Substitutions in a nanobody against a DUF1823 protein

The target is a DUF1823 domain-containing protein from Cyanophyceae, possibly just one domain of it. Its site combines a helical face, short strands and neighboring loops. No binding measurements enter this document: every structure and effect is a prediction.

Target sequence: MNCSEIPLQYPSLTWPLSRALLIQILEDRLSDRFVAELIWERLGYQPCADSATAWSAGPQTPQLWRDAFPTAPAVIAQRPAAVQLTRSIAKEHKQLLKQQLDFAGYRIDELYPRRTRRATAVNWLLAWLAQRGDALLAEGPLPQPLDPPLDPVKGHPGDPIVE

Starting nanobody: QVQLQESGGGLVQAGGSLRLSCAASGNIGGIVLMGWYRQAPGKEREFVAGIRLAGATKYADSVKGRFTISRDNAKNTVYLQMNSLKPEDTAVYYCAVFIPKRWDSDDGETYWGQGTQVTVSS

The predicted pose of the binder on its target:
């Protein structure tokens, strides 16, 4: 698979984060793909010119990610990628969900991998802002939200199978 | 499953401008790419412009610098601003969305609008 080497305008042109956007992720109003693309952009992955779906590691993708995932991984669905995402959150940032979004966690009988990994993805995005010294804006651009999925364990149409 | 509603085509003189719109509705959660294709009489349908879920854009060489694809996040609508139109831009323009069969596959299903005629007179 040959991916484009032409870089997109890097992170100043990515979808901006806001409290409203992150809450939509926690409420399962956005697809796993949308969440993954937010993370891939911030990890420096670049869309492949000759593929509708593939992204490849770029020059600014951290070495650990580039070595393990030269093609951008399904950070919600693929367990090795979810584990690496979790491990990449600095210790001082592991509580940002509670601190910045008042998110107290899910009920223990509502836990399943997709749900907890999406929460981890939100925490990673908050950590990304904190590492840059960027504030979380209350509002920003929002996509049209999806209805909650019929089967939350499986996710929205087009979401990958969770491993 | 996905419904696409196009508008904005018409007749315009060379050098003029048109703006096409395409609203997507229905089961839109699997869409990874939205865009425009065109087909002139006797020719194959060709890619014009596309926009990915997080906003990255792509253009055919023949339209770079003249056409701009954009989207309205709140309306799930994609636009094609066509400036400096030429007679060779005359075609039926189709809105398309792509839903891959597998998350990491280029295999999948493309949904098409009915098309809107753009005619550029000299």
């Amino acid at each position: 698979m040959n991916c484009s080497e032409i870089p997109l305008q890097y992170p100043s042109l990515t979808w901006p984060l806001s409290r409203a956007l992150l809450i939509q992720i926690l409420e399962d109003r956005l697809s796993d793909r949308f969440v993954a693309e937010l993370i891939w952009e911030r990890l420096g992955y670049q869309p492949c010119a000759d593929s509708a779906t593939a992204w490849s590691a770029g020059p600014q993708t951290p070495q650990l990610w580039r070595d393990a995932f030269p093609t951008a991984p399904a950070v919600i669905a693929q367990r090795p990628a979810a584990v690496q995402l979790t491990r990449s959150i600095a210790k001082e940032h592991k509580q940002l969900l509670k601190q910045q979004l008042d998110f107290a966690g899910y009920r223990i009988d509502e836990l399943y991998p997709r749900r907890t990994r999406r929460a981890t993805a939100v925490n990673w995005l908050l950590a990304w802002l904190a590492q840059r010294g960027d504030a979380l804006l209350a509002e920003g651009p929002l996509p049209q939200p999806l209805d909650p999925p019929l089967d939350p364990v499986k996710g929205h149409p087009g979401d990958p199978i969770v491993e | 499953q996905v419904q696409l509603q196009e508008s904005g085509g018409g007749l315009v003189q060379a050098g003029g401008s048109l703006r096409l719109s395409c609203a997507a509705s229905g089961n839109i959660g699997g869409i990874v790419l939205m865009g425009w294709y065109r087909q002139a009489p006797g020719k194959e349908r060709e890619f014009v412009a596309g926009i990915r879920l997080a906003g990255a854009t792509k253009y055919a060489d023949s339209v770079k610098g003249r056409f701009t694809i954009s989207r309205d996040n709140a309306k799930n609508t994609v636009y094609l601003q066509m400036n400096s139109l030429k007679p060779e831009d005359t075609a039926v323009y189709y809105c398309a969305v792509f839903i891959p069969k597998r998350w990491d596959s280029d295999d999948g299903e493309t949904y098409w609008g009915q098309g809107t005629q753009v005619t550029v007179s000299s």

Numbering is sequential along each chain, not by an antibody scheme. Substitutions are always in the binder, and the baseline is the best design so far, initially the starting nanobody.

1. Problem: Would R52K + D104I be considered affinity-maturing? Solution: No, it erodes predicted affinity. Binder R52 in CDR2, though near the like-charged target R33, hydrogen-bonds to the backbone of target C48, S51 and A52. Binder D104 in CDR3 only grazes target T53. Lysine may not reproduce arginine's bonds, but the variant has no reliable pose to confirm this.

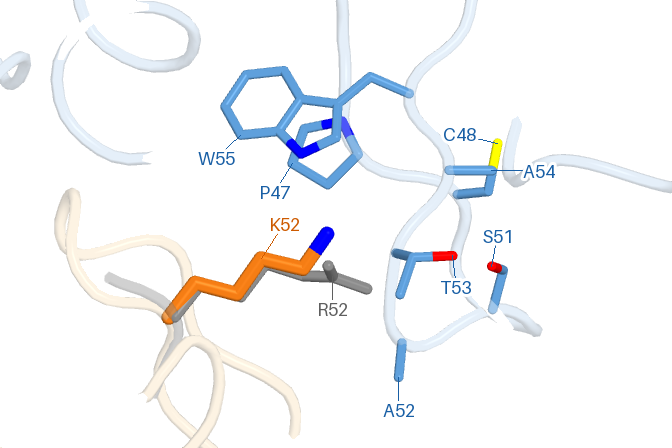
R52K overlaid on the baseline pose near target P47, C48, S51 and A52, with the old side chain gray, the new one orange and target residues blue. Dashes in these pictures mark polar contacts in a single prediction; some don't hold up in repeat predictions, and the text doesn't count them.

2. Problem: Is the N27S + D106W design predicted to be worse at binding than the baseline? Solution: Yes, worse. Binder N27 in CDR1 is peripheral, whereas D106 in CDR3 hydrogen-bonds to target S51 and the backbone of target A52. The new placement is uncertain, but bulky tryptophan plausibly disrupts that polar fit.

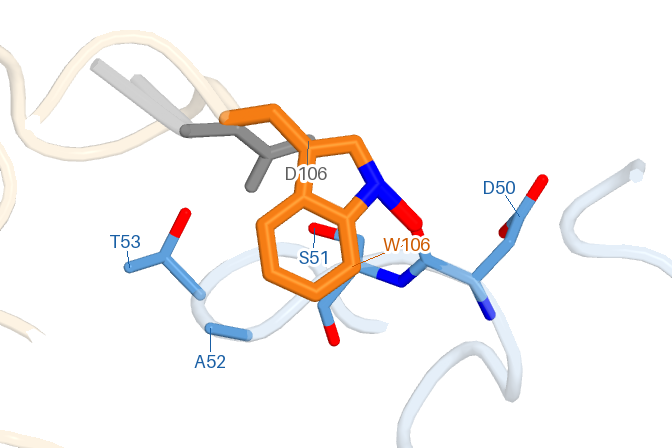
D106W beside target D50, S51, A52 and T53.

3. Problem: Does G29E + L53G strengthen binding? Solution: No, modelled binding gets weaker, with no dependable pose. Binder G29 in CDR1 skims the target, while L53 in CDR2 rests against target R33, F34 and E37. Glycine removes that hydrophobic side chain, a likely cost, though the added glutamate could also matter.

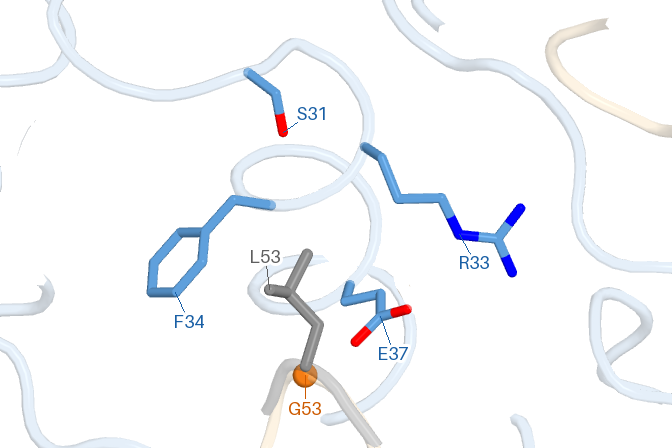
L53G overlaid on the baseline pose near target R33, F34 and E37.

4. Problem: Does the W103Q + D106T design bind less well than the baseline? Solution: Yes, it is predicted to bind less well. In CDR3, binder W103 lies against target W40, P73, A74 and P160, a nonpolar patch that glutamine probably covers poorly. Threonine also removes binder D106's carboxylate. The variant's contacts remain unresolved.

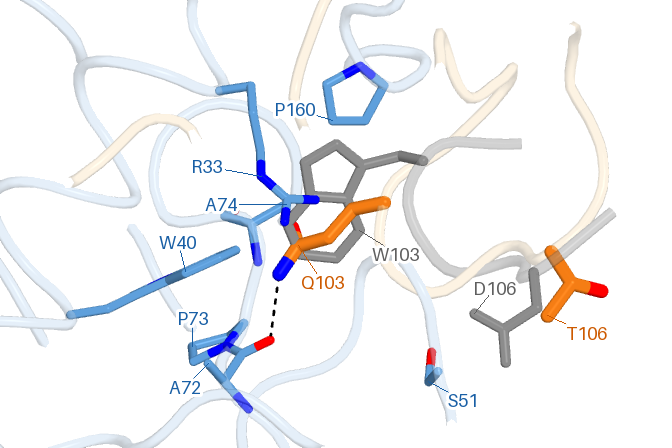
W103Q + D106T with target R33, W40, S51, P73, A74 and P160.

5. Problem: Would you expect R52V + K58H to help this binder engage the target? Solution: No, it is expected to hinder engagement. These CDR2 residues hydrogen-bond to the target backbone, binder R52 around target C48 and binder K58 at target A49. Shorter replacements may fall out of reach, although no trustworthy pose emerges.

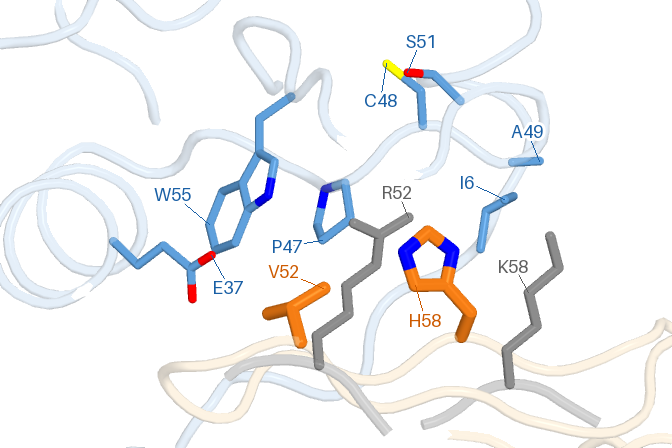
R52V + K58H near target P47, C48, A49 and S51.

6. Problem: Would G29L + F98Y count as affinity maturation? Solution: No, computed affinity declines. Binder F98 in CDR3 sits against target A52, where an added hydroxyl may fit poorly. Alternatively, leucine may restrict CDR1 where glycine allows flexibility. With the pose unsettled, either explanation remains possible.

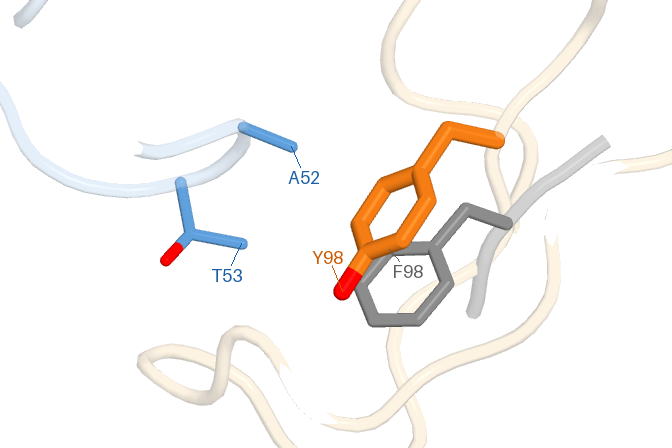
F98Y beside target A52 and T53.

7. Problem: Is V32L + F98M worse at binding than the baseline in the model? Solution: Yes, worse. Binder V32 in CDR1 touches target R33, and binder F98 touches target A52. Both replacements stay hydrophobic, yet the variant cannot be placed reliably, suggesting that shape matters at one or both positions.

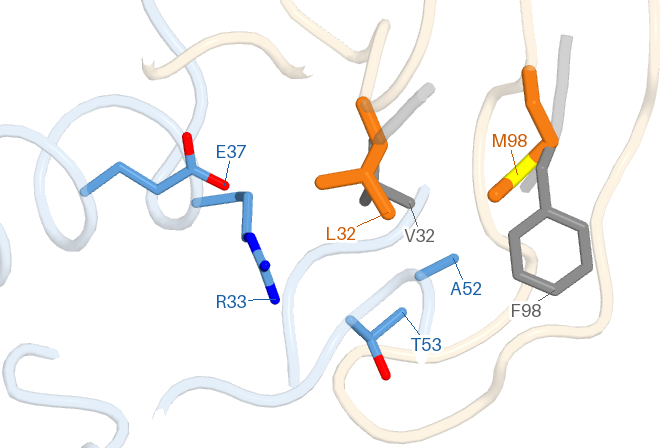
V32L + F98M with target R33, E37, A52 and T53.

8. Problem: Does S105N + D106F strengthen the binder's hold? Solution: No, predicted binding weakens. In CDR3, binder S105 makes a backbone hydrogen bond with target T53, which asparagine could in principle keep. Phenylalanine cannot make D106's side-chain hydrogen bonds, so it is the likelier cause, though the new geometry is uncertain.

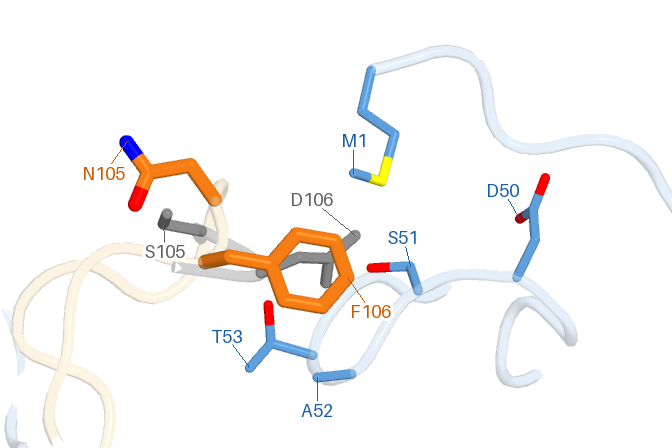
S105N + D106F near target D50, S51, A52 and T53.

9. Problem: Does the A56F + K58S design bind less well than the baseline? Solution: No, it is predicted to bind better. In CDR2, binder A56 touches only target P47, whereas F56 also reaches target Y10 and W55. Binder S58 gives up lysine's hydrogen bond to target A49, and framework N73 loses its backbone bond to target Q144. Broader aromatic packing may outweigh these losses. This design becomes the baseline.

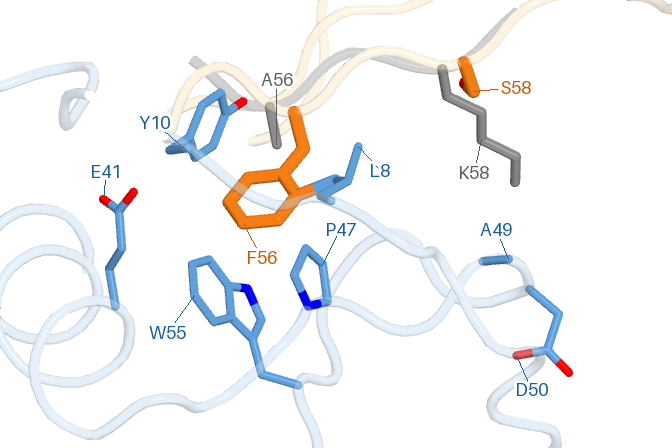
A56F + K58S with target Y10, P47, A49 and W55.

10. Problem: Would you expect G29N + L53F to help engagement? Solution: No, it should hinder it greatly, according to the prediction. Binder L53 now lies against target F34 and E37, with a backbone hydrogen bond to target W15. A rigid ring may crowd this spot, but no firm pose shows it, and binder G29 is again replaced too.

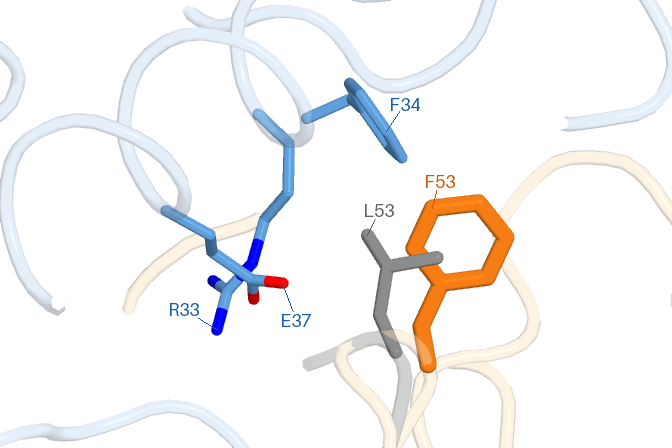
L53F beside target R33, F34 and E37.

11. Problem: Would R52F + F56A be considered affinity-maturing? Solution: Yes, predicted affinity rises greatly. Binder F52 gives up arginine's hydrogen bonds to the target backbone and lies against target P47 and W55. The restored binder A56 touches target W55 and makes a backbone hydrogen bond with target T14. The pose shifts, and binder L53 trades its backbone bond with target W15 for one with target E37. The patch may prefer a ring presented from position 52, though neither substitution is tested alone. This design becomes the baseline.

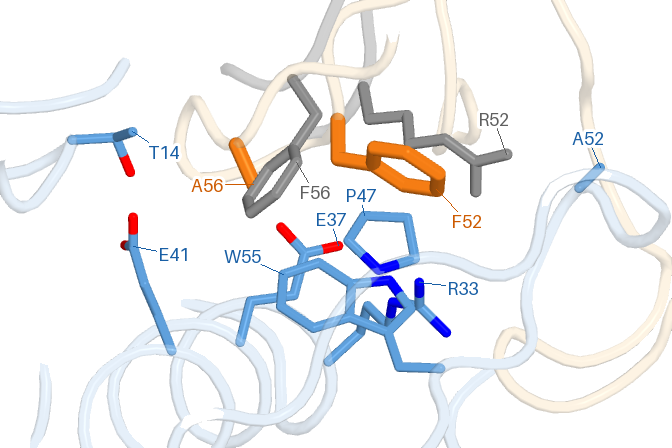
R52F + F56A with target T14, E37, P47 and W55.

12. Problem: Is F98E + D106L worse at binding than the baseline? Solution: Yes, far worse in the model. Binder F98 now covers target A52 and T53, while binder D106 hydrogen-bonds along target S51 to T53. The new arrangement is undetermined, but charge at a packing position and leucine at a polar one both seem mismatched.

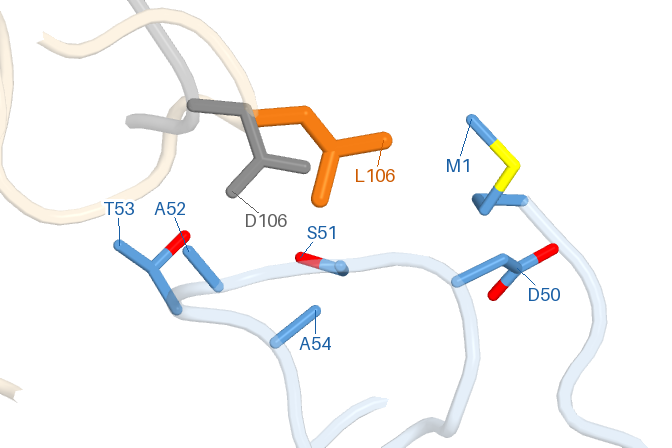
D106L overlaid on the baseline pose near target S51, A52 and T53.

13. Problem: Does G55I + D104E strengthen binding? Solution: No, computed binding gets much weaker. Binder G55 in CDR2 only brushes target T14, W15 and E37, and binder D104 touches target P160. These contacts explain little, and the variant lacks a credible pose. Isoleucine might strain a turn that needs glycine.

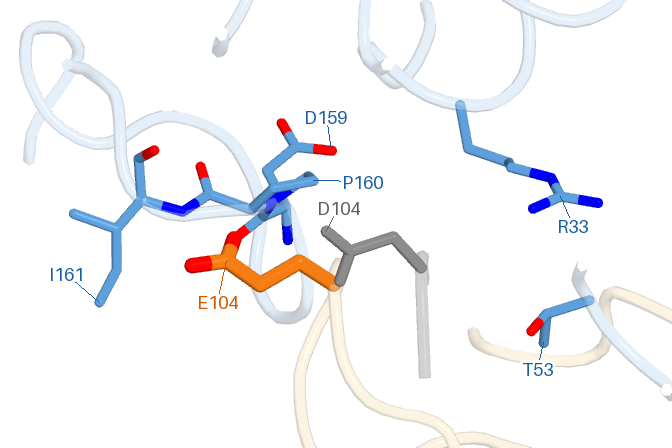
D104E overlaid on the baseline pose near target R33, D159 and P160.

14. Problem: Does the A54R + D106P design bind less well than the baseline? Solution: Yes, predicted binding is far poorer. Binder A54 in CDR2 nestles against target F34 and E37, with backbone hydrogen bonds to target T14 and E37. Arginine may be too large despite the nearby negative charge, and proline removes binder D106's polar side chain. No stable placement is found.

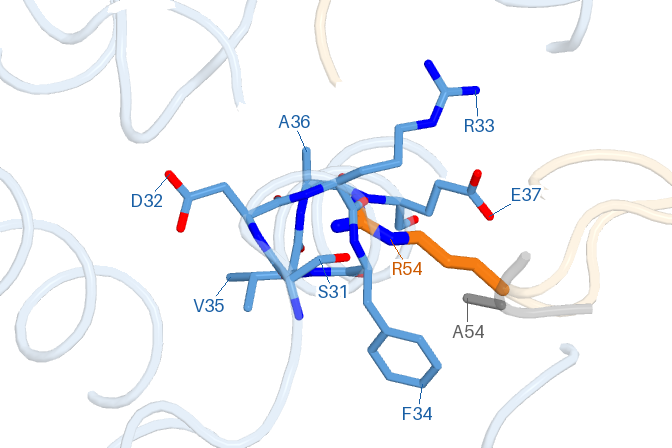
A54R overlaid on the baseline pose near target R33, F34 and E37.

15. Problem: Would you expect M34R + S58K to help engagement? Solution: Yes, the prediction is that it helps greatly. Unlike serine, the restored binder K58 reaches the backbone of target C48, A49 and S51 and forms hydrogen bonds there. Binder position 34 in CDR1 has no lasting target contact before or after. The pose shifts, bringing binder A54 onto target L38 and framework R71 onto target W15, while binder D104 leaves target P160. Lysine offers the visible explanation, but R34 could act indirectly. Both substitutions are kept.

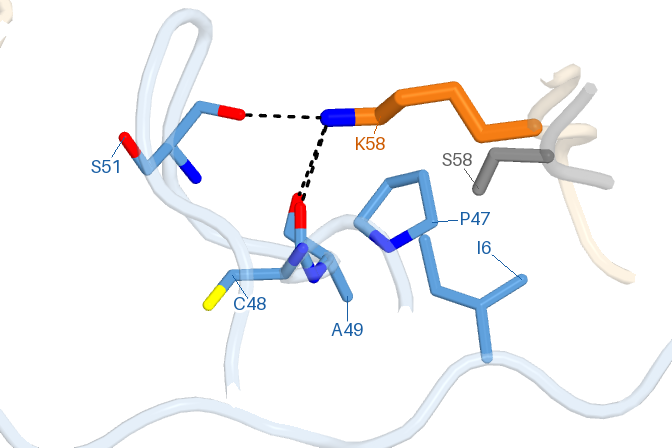
S58K with target P47, C48, A49 and S51.

The last design is the best overall, with a confidently modelled interface and far better predicted binding than the start. Positions 56 and 58 have returned to their original residues, leaving M34R + R52F as the net change.

Final nanobody: QVQLQESGGGLVQAGGSLRLSCAASGNIGGIVLRGWYRQAPGKEREFVAGIFLAGATKYADSVKGRFTISRDNAKNTVYLQMNSLKPEDTAVYYCAVFIPKRWDSDDGETYWGQGTQVTVSS

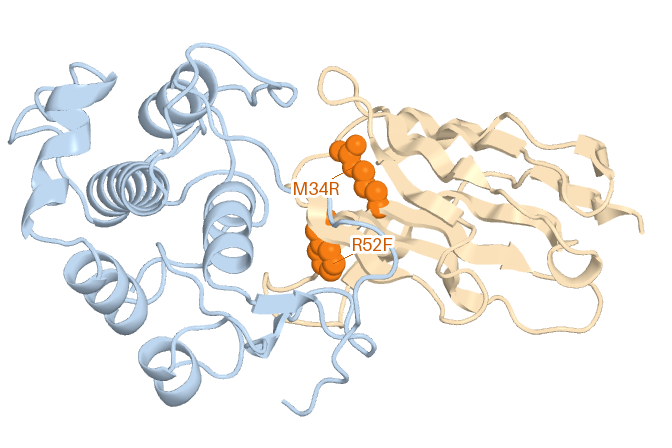
The whole final complex, with the target pale blue, the binder pale orange and side chains that differ from the start as orange spheres.

The predictions favor a binder that combines fitted nonpolar packing with hydrogen bonds to the target backbone. In CDR2, they favor an aromatic residue at 52 against target P47 and W55, leucine at 53 and a small residue at 54 along the helix bearing target F34 and E37, and lysine at 58 reaching the target's C48 to S51 loop. In CDR3, they favor phenylalanine at 98 over target A52 and T53, tryptophan at 103 against target W40, P73, A74 and P160, and aspartate at 106 bonding along target S51 to T53.

The designs that fare worse suggest avoiding replacement of binder D106, W103 or F98, resizing L53, or adding bulk at G29, A54 or G55. Because every substitution is tested with a partner, these cautions remain inferences about individual positions.